The starting design was a 118-residue nanobody (VHH) directed at a DUF4019 domain-containing protein from an unclassified Pseudoalteromonas.

Target sequence: MKKLLASLLWCVALTASAANESGEQVAEQWLSVVDAGNYGQSWQQSGTLFQSQVSKSQWQQALNSVRMPLGEAIKRQQTRVEKHSQLPGVPDGDYLIIQYQTEFKNKQDATEMLTLAKQPDGWHPVGYFIK

Starting nanobody: QVQLVESGGGLVQAGGSLRLSCAASGSISNVLTMGWYRQAPGKQRDFLAVISSRGSTRYADSVKGRFTISRDNAKNTAYLQMNSLKVEDTAVYYCAAYIFALSPEAYWGQGTQVTVSS

Computed backbone of the complex, before any changes:
């Protein structure tokens, strides 16, 4: 008597490659922090150029004023990414501008734009705009 | 929403001075970085100067030593003092405001005409 053991064990070992945080990954993580209302943390993660221009408490007040009327973020889709070496009124460098189309509870058709600057330790947010 | 209103433009003779004002209003006006740009007919909008809410300034090379940006945070108002004006300074002058210093988009005023006659 032959026992039928059909066992197809297909184990694919997914090795995590060493992650280099792209500007796009940093942006998504940072927007998560903002969406959660952790505005102080969002300031802590911003670039030094931003921190020299805006205090933590000013930033917390500004984000609260802008984000509270919008309600919770429901859906966000990246729509464009642009690289720049020059931006008006700031030193030349490596900049990334990322555009999103975002649905909030109280605004179904918002555009978010995030500017990141490259620093020696990686990408950091330095600009944020909602319309 | 941020609203910006420029004032102080007009006609001035070459070598003269003019002071522009930009009053900001709205829920976040006290945290804005504010700047001045100008646009002559048929040209791109040119950066002139910027001032952060903490008072840090940066100037275009073309206007260093002649133009001074300042602000009054109690009034949420930025100023551009323009000295030693030249005919080449004739343009529409725009106020700009950013939530961050490096926003790719700005809130813009409607502009104020500056005309420098020889």
């Amino acid at each position: 008597m032959k026992k039928l053991l059909a066992s197809l064990l297909w184990c694919v070992a997914l090795t995590a490659s060493a992650a280099n945080e792209s500007g796009e990954q940093v942006a998504e993580q940072w927007l998560s922090v903002v969406d959660a209302g952790n505005y102080g943390q969002s300031w802590q993660q911003s670039g030094t150029l931003f921190q020299s221009q805006v205090s933590k408490s000013q930033w917390q007040q500004a984000l609260n004023s802008v984000r509270m009327p919008l309600g919770e973020a429901i859906k966000r889709q990246q729509t464009r990414v642009e690289k720049h070496s020059q931006l008006p009124g700031v030193p030349d460098g490596d900049y990334l501008i990322i555009q999103y189309q975002t649905e909030f509870k109280n605004k179904q058709d918002a555009t978010e734009m995030l500017t990141l600057a490259k620093q020696p330790d990686g990408w950091h947010p330095v600009g944020y705009f909602i319309k | 929403q941020v609203q910006l209103v420029e004032s102080g433009g007009g006609l001035v003779q070459a070598g003269g001075s003019l002071r522009l004002s930009c009053a900001a209003s709205g829920s976040i006006s006290n945290v804005l970085t504010m700047g001045w740009y100008r646009q002559a007919p048929g040209k791109q909008r040119d950066f002139l100067a910027v001032i952060s809410s903490r008072g840090s300034t940066r100037y275009a090379d073309s206007v260093k030593g002649r133009f001074t940006i300042s602000r009054d945070n109690a009034k949420n108002t930025a100023y551009l003092q323009m000295n030693s004006l030249k005919v080449e300074d004739t343009a529409v002058y725009y106020c700009a405001a950013y939530i961050f210093a490096l926003s790719p988009e700005a809130y813009w005023g409607q502009g104020t005409q500056v005309t420098v006659s020889s």

All structures and changes in binding described here were predicted by computation, and none was confirmed by measurement. Residues are numbered sequentially along each chain, not by an antibody scheme.

The nanobody's CDR3 lay across the target's strands, with Phe100 reaching the helical residues Phe50 and Trp59. CDR1 rested on the target's Gln58, Ala62 and Val66. CDR2 met the target around Gln53 and, with framework residue Phe47, touched the target loop at Gly89. Each variant was built on the best design so far, called the baseline.

## Variant 1: S27Y and F100A

Ser27 in CDR1 only grazed the target's Ser65, whereas Phe100 in CDR3 packed against the target's Phe50, Trp59, Val126, Gly127 and Tyr128. The pair was flagged as a possible affinity loss in the prediction and was dropped. No reliable pose emerged. Removing a ring from such a hydrophobic site was the likelier cause, though neither mutation was tried alone.

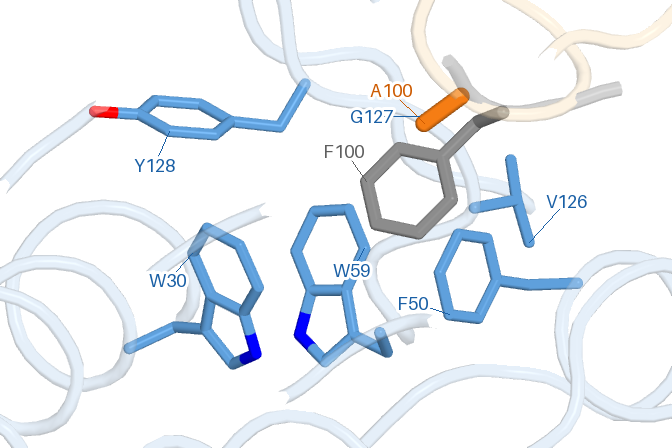
F100A is shown among the target's Phe50, Trp59 and Tyr128, with the old side chain gray, the new one orange and target residues blue. Dashes in these pictures mark polar contacts in a single prediction; the text goes by what most predictions agree on, which may be fewer bonds.

## Variant 2: I28Y, F100W and L102F

Ile28 in CDR1 touched the target's Ala62 and Val66, Phe100 filled its hydrophobic site, and Leu102 in CDR3 met the target's Leu49, Val90 and Val126. In predicted standing, the set roughly matched the baseline, which stayed. Tyr28 kept only Val66, Trp100 added a hydrogen bond to the target's Tyr128 backbone, and Phe102 retained leucine's partners. Larger aromatics apparently fitted without a net benefit.

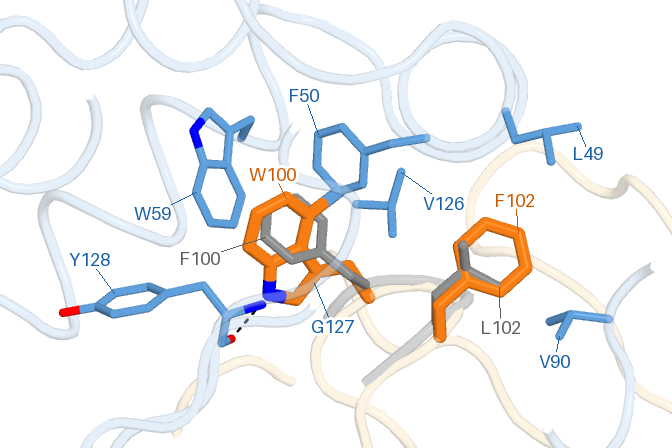
F100W and L102F are shown with the target's Leu49, Phe50, Trp59, Val90 and Tyr128.

## Variant 3: S53L

Ser53 in CDR2 hydrogen-bonded to the backbone of the target's Gln53. Modelling placed S53L about level with the baseline, and it was not kept. Leucine packed on the target's Gln58 instead, while the binder's Arg54 lost touch with the target's Ser55. The new packing may simply have offset what was given up.

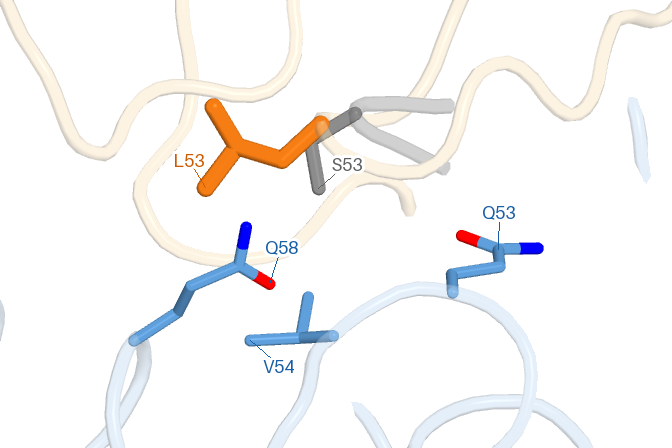
S53L is shown beside the target's Gln53, Val54 and Gln58.

## Variant 4: F100M, A101V and L102V

In CDR3, Phe100 occupied the site by the target's Phe50 and Trp59, and Ala101 touched the target's Gln53. Leu102 packed on the target's Leu49, Val90 and Val126, with a backbone hydrogen bond to Thr115. Engineered into the baseline, these mutations tightened predicted binding, and all three were carried forward.

Met100 kept the ring's partners, Val101 added the target's Leu49 and Phe50, and Val102 sat on its Leu87 and Val90. The binder's Arg54 and Tyr107 gained hydrogen bonds to the target backbone at Ser52 and Ile130, respectively. A flexible methionine beside two compact valines may have seated the loop better, but their contributions could not be separated.

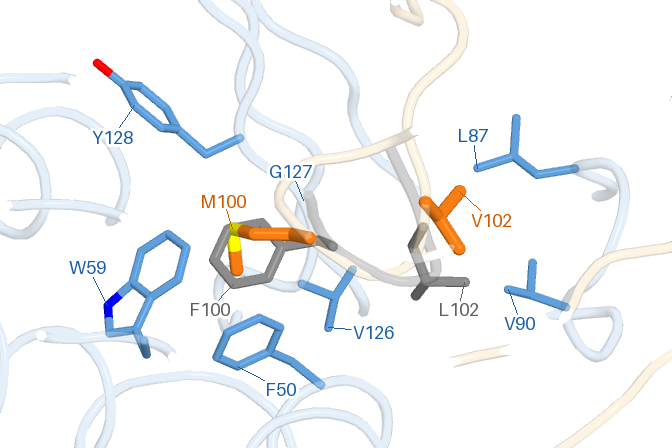
F100M and L102V are shown with the target's Phe50, Trp59, Leu87, Val90 and Tyr128.

## Variant 5: R58A

Arg58 in CDR2 lay along the target's Gly89, Val90 and Pro91 and hydrogen-bonded to the Val90 backbone. The binder with R58A was a comparable predicted hit to the baseline, so arginine stayed. Alanine scarcely reached Gly89, suggesting that these loop contacts contributed little overall.

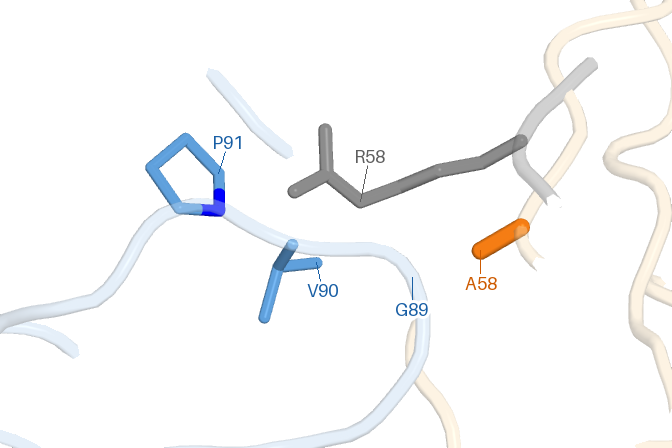
R58A is shown against the target's Gly89, Val90 and Pro91.

## Variant 6: S52R, S53D and A106G

In CDR2, Ser52 packed on the target's Gln53, and Ser53 brushed its Gln53 and Gln58. Ala106 in CDR3 lightly touched the target's Phe129. The prediction flagged a possible large affinity loss, and the set was discarded. No dependable pose was found. Two new charges may have been hard to accommodate against an uncharged patch, and glycine may have loosened CDR3.

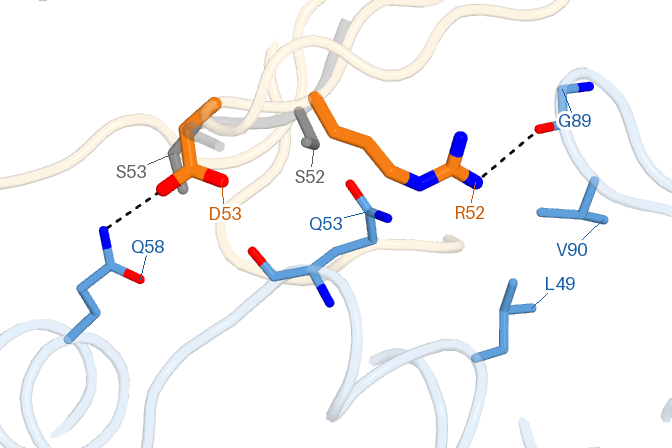
S52R and S53D are shown near the target's Gln53, Gln58 and Gly89.

## Variant 7: S103F

Ser103 in CDR3 made only glancing contact with the target's Thr115 and Phe129. S103F underperformed the baseline computationally and was not retained. The variant could not be placed with confidence. Serine's light contact need not have meant spare room, and a ring probably crowded the strand surface.

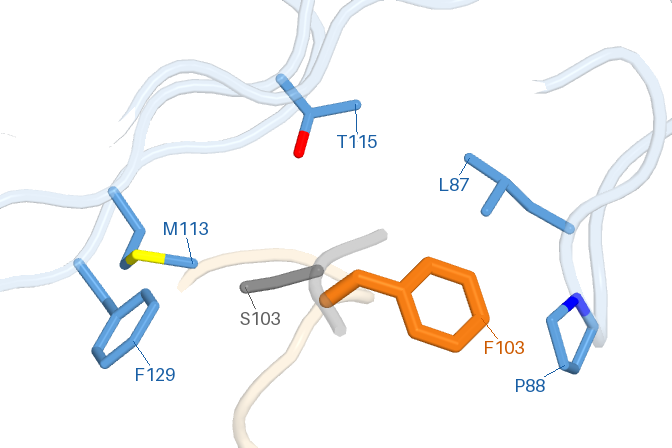
S103F is shown near the target's Met113, Thr115 and Phe129.

## Variant 8: Y107S

Tyr107 in CDR3 packed on the target's Phe129 and hydrogen-bonded to its Ile130 backbone. Modelling put Y107S below the baseline, which was kept. The pose became uncertain. Serine has a hydroxyl but neither the ring nor the reach of tyrosine, so it probably could make neither interaction.

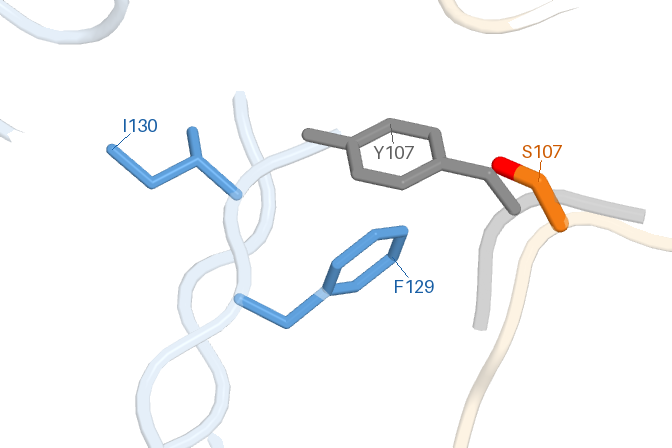
Y107S is shown beside the target's Phe129 and Ile130.

## Variant 9: S53F

Ser53 in CDR2 was just skimming the target's Gln53 and Gln58. Introduced into the baseline, S53F was predicted to tighten binding greatly, and it was carried forward. Phe53 packed on Gln58, although the binder's Arg54 lost a hydrogen bond to the target's Gln51 backbone.

A flat ring may cover a glutamine side chain well. Leucine had reached the same residue without benefit, but on an earlier baseline, so contact with Gln58 alone did not explain the gain.

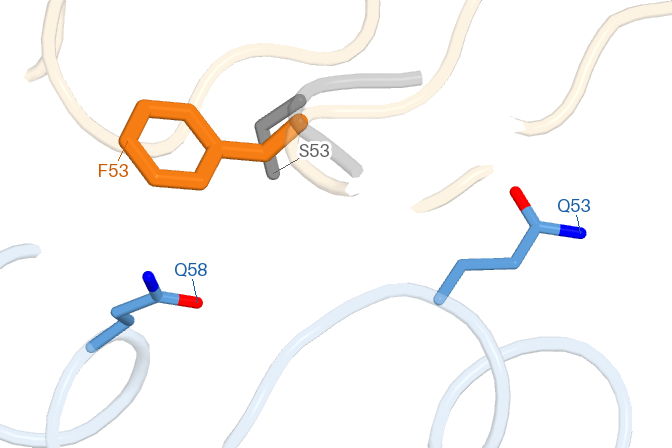
S53F is shown with the target's Gln53 and Gln58.

## Variant 10: R54G, I99G and V102A

Arg54 in CDR2 hydrogen-bonded to the target's Ser52 backbone and packed on its Gln53 and Ser55. In CDR3, Ile99 touched the target's Trp59, Val66 and Tyr128, and Val102 its Leu87, Val90, Thr115 and Val126. This binder was a far weaker predicted hit and was set aside. It had no credible pose, plausibly because three well-engaged side chains were cut back together.

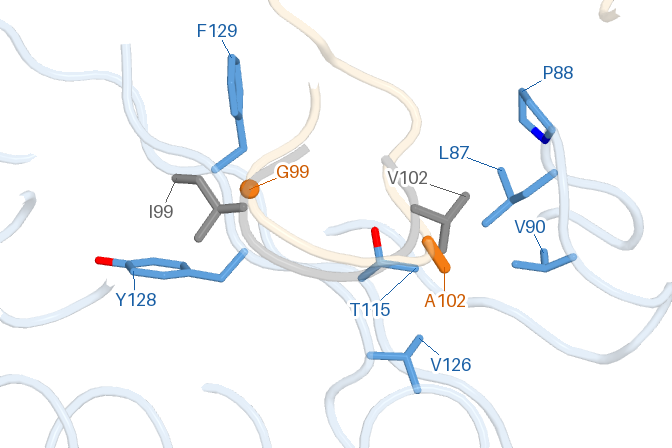
V102A and I99G are shown with the target's Leu87, Val90, Val126 and Tyr128.

## Variant 11: P104W and A106Y

In CDR3, Pro104 rested on the target's Ile97, and Ala106 grazed its Phe129. The pair raised a computed flag for a possible large affinity loss and was rejected. No trustworthy pose resulted. Losing proline's rigidity while adding two bulky rings may have disturbed the loop's fit on the strands.

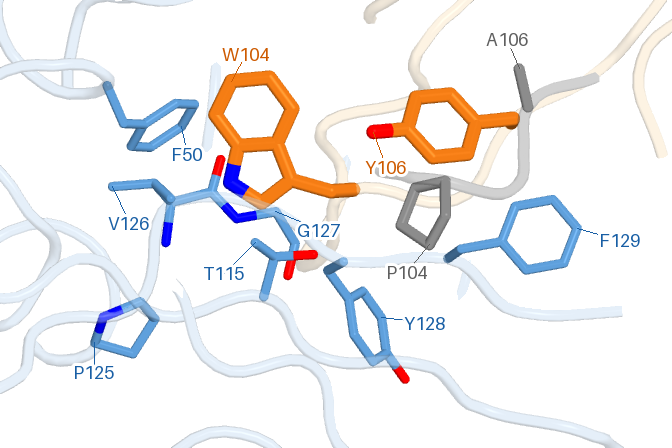
P104W and A106Y are laid onto the earlier design's pose, near the target's Thr115, Val126 and Phe129.

## Variant 12: R54Q and Y107L

Arg54 in CDR2 and Tyr107 in CDR3 hydrogen-bonded to the target backbone at Ser52 and Ile130, respectively, and packed on neighbouring residues. In predicted standing, the pair fell far short of the baseline and was dropped. The binding pose was unresolved. Glutamine is shorter than arginine and leucine has no hydroxyl, so both bonds may have been lost.

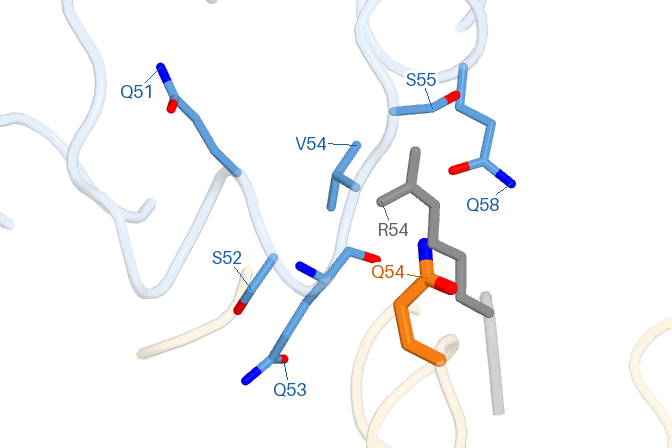
R54Q is shown near the target's Ser52, Gln53 and Ser55.

## Variant 13: R54T and R58F

In CDR2, Arg54 engaged the target's Ser52, Gln53 and Ser55, while Arg58 packed on its Gly89 and Val90. Modelling placed this pair far below the baseline, and neither mutation was kept. Thr54 retained only Gln53, and Phe58 lay on the target's Pro88 and Gly89. The binder's Phe47 and Val50 left Gly89, and its Val101 traded the target's Phe50 for Val90. The rearranged packing apparently did not compensate for the lost arginine contacts.

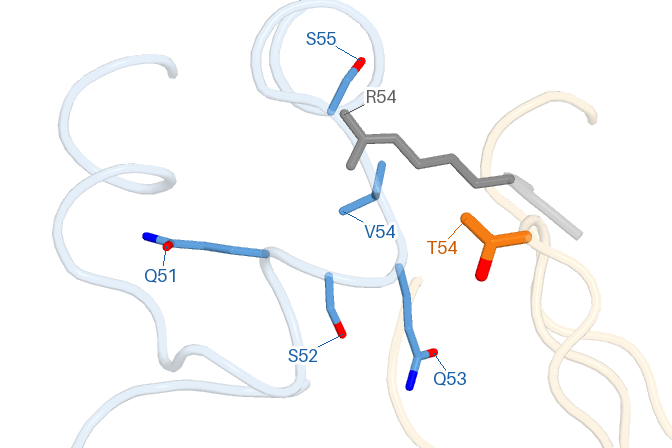
R54T is shown with the target's Gln51, Ser52, Gln53 and Ser55.

## Variant 14: R54T

Here only Arg54 changed, the residue that bonded to the target's Ser52 backbone and lay along its Gln53 and Ser55. On its own, R54T sharply loosened predicted binding, so arginine remained. Threonine hydrogen-bonded to the Gln53 backbone but lost the packing. Arginine's long side chain thus seemed important, and this mutation could have accounted for the previous result by itself.

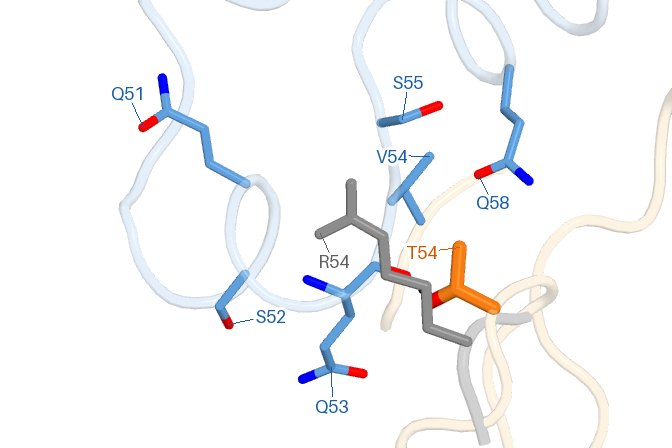
R54T is shown near the target's Ser52, Gln53, Ser55 and Gln58.

## Variant 15: M100A, A106N and Y107W

In CDR3, Met100 packed among the target's Trp30, Phe50, Trp59 and Val126 to Tyr128. Ala106 brushed the target's Phe129, and Tyr107 held its Phe129 and Ile130. The resulting binder was a much weaker predicted hit and was discarded.

Ala100 kept only Phe50 and Gly127, Asn106 found no stable partner, and Trp107 retained Phe129 without the hydrogen bond. The binder's Arg54 also lost its bond to the target's Ser52. A new salt bridge from the binder's Glu105 to the target's Lys131 apparently could not offset these losses.

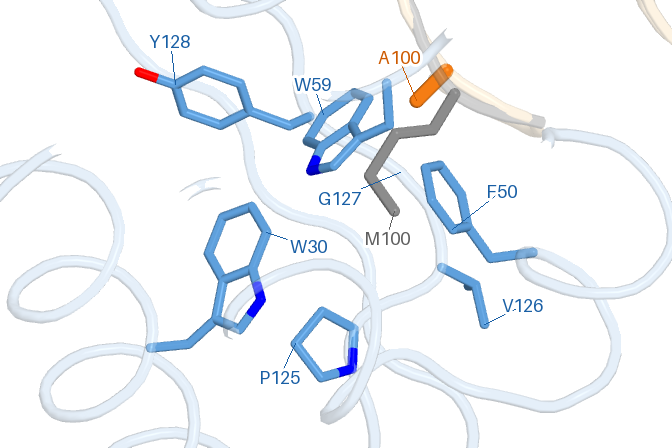
M100A is shown among the target's Trp30, Phe50, Trp59 and Tyr128.

## Variant 16: V102P and E105R

In CDR3, Val102 touched the target's Leu87, Val90, Thr115 and Val126, while Glu105 lay on its Met113 and Phe129. The prediction flagged a possible affinity gain, and the pair became part of the baseline.

The pose shifted. Pro102 packed on the target's Pro88, and Arg105 kept glutamate's partners despite the reversed charge. The binder's Phe53 moved from the target's Gln58 to Gln53, and Val31 gained the target's Val54, while Ile28 and Phe47 lost packing. Proline may have stiffened CDR3 favorably, but the contacts gave no clear explanation.

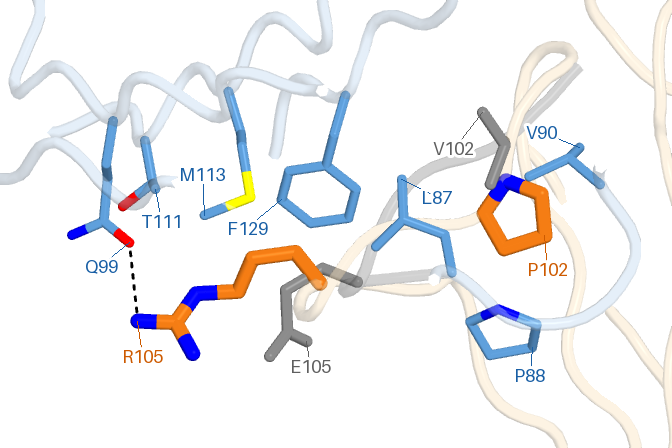
V102P and E105R are shown with the target's Pro88, Val90, Met113 and Phe129.

## Variant 17: S52Y and A106F

Ser52 in CDR2 hydrogen-bonded to the target's Gln53, and Ala106 in CDR3 barely reached its Phe129. The pair greatly underperformed the baseline in the computation and was not adopted. No convincing pose was obtained. Either ring might have crowded the interface, though every variant altering position 106 had fared poorly.

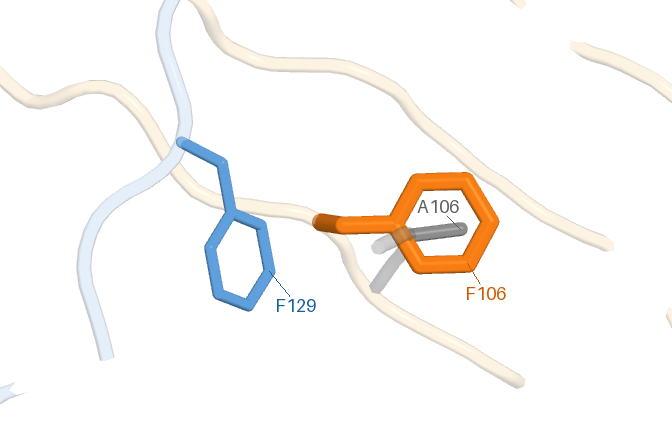
A106F is laid onto the earlier design's pose, beside the target's Phe129.

## Variant 18: I28W, S52Y and R105L

Ile28 in CDR1 now only grazed the target's Ala62 and Val66. Ser52 bonded to the target's Gln53, and Arg105 packed on its Met113 and Phe129. Modelling placed this set above the baseline, and all three mutations were kept.

Trp28 spread across the target's Trp59, Ala62, Leu63, Val66, Tyr128 and Ile130. Tyr52 packed on Gln53 and hydrogen-bonded to the target's Gly89 backbone, while Leu105 kept the same nonpolar partners. The binder's Arg54 and Arg58 lost their bonds to the target's Ser52 and Val90. Tryptophan's broad hydrophobic contact was a plausible, though not isolated, source of the gain. The fit of Tyr52 also made A106F the likelier problem in the preceding variant.

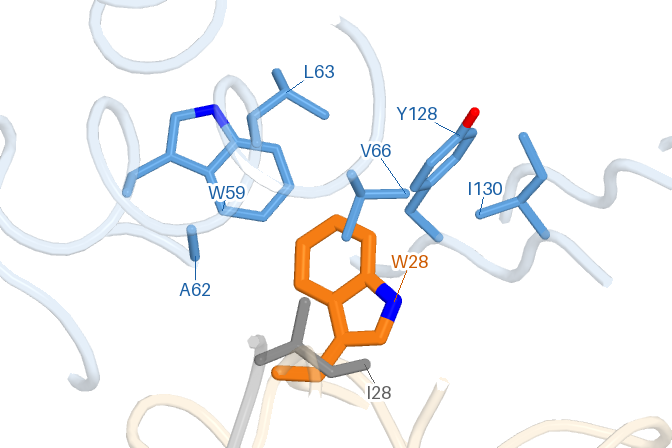
I28W is shown against the target's Trp59, Ala62, Leu63, Val66, Tyr128 and Ile130.

## What the predictions favor

Variant 18 was the best design overall, with a confidently modelled interface and far better predicted binding than the start. It carried I28W, S52Y, S53F, F100M, A101V, L102P and E105L.

Final nanobody: QVQLVESGGGLVQAGGSLRLSCAASGSWSNVLTMGWYRQAPGKQRDFLAVIYFRGSTRYADSVKGRFTISRDNAKNTAYLQMNSLKVEDTAVYYCAAYIMVPSPLAYWGQGTQVTVSS

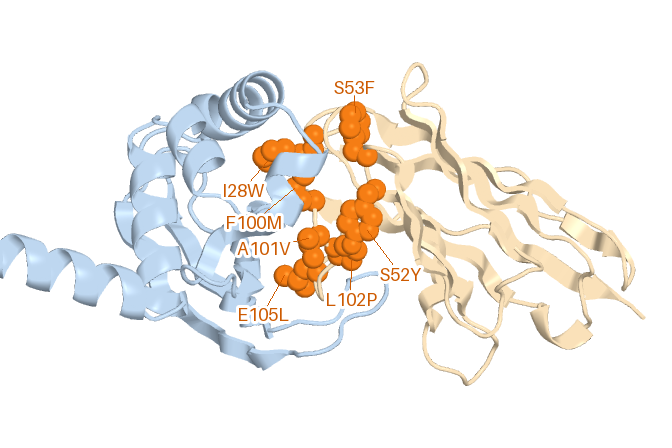
The whole final complex is shown with the target pale blue, the binder pale orange and the side chains that differ from the start as orange spheres.

The predictions favored hydrophobic coverage of the target's helices and strands. On the binder, that meant tryptophan at 28 and a substantial nonpolar residue at 100, flanked by Ile99 and Val101, whose backbones hydrogen-bonded to the target's Tyr128 and Val126. Proline suited 102 and 104. Position 105 packed on the target's Met113 and Phe129 whatever its charge, ending as leucine.

Single mutations gave the clearest guidance, favoring phenylalanine at binder position 53, arginine at 54, serine over a bulky ring at 103, and tyrosine at 107. Tyrosine fitted at 52, and Arg58 appeared dispensable when tested.

The predictions argued against shortening Arg54 or removing the ring of Tyr107. Less firmly, since these changes came only in combinations, they disfavored stripping 99 or 100 to a tiny residue, charging 52 and 53, or replacing Pro104 or Ala106.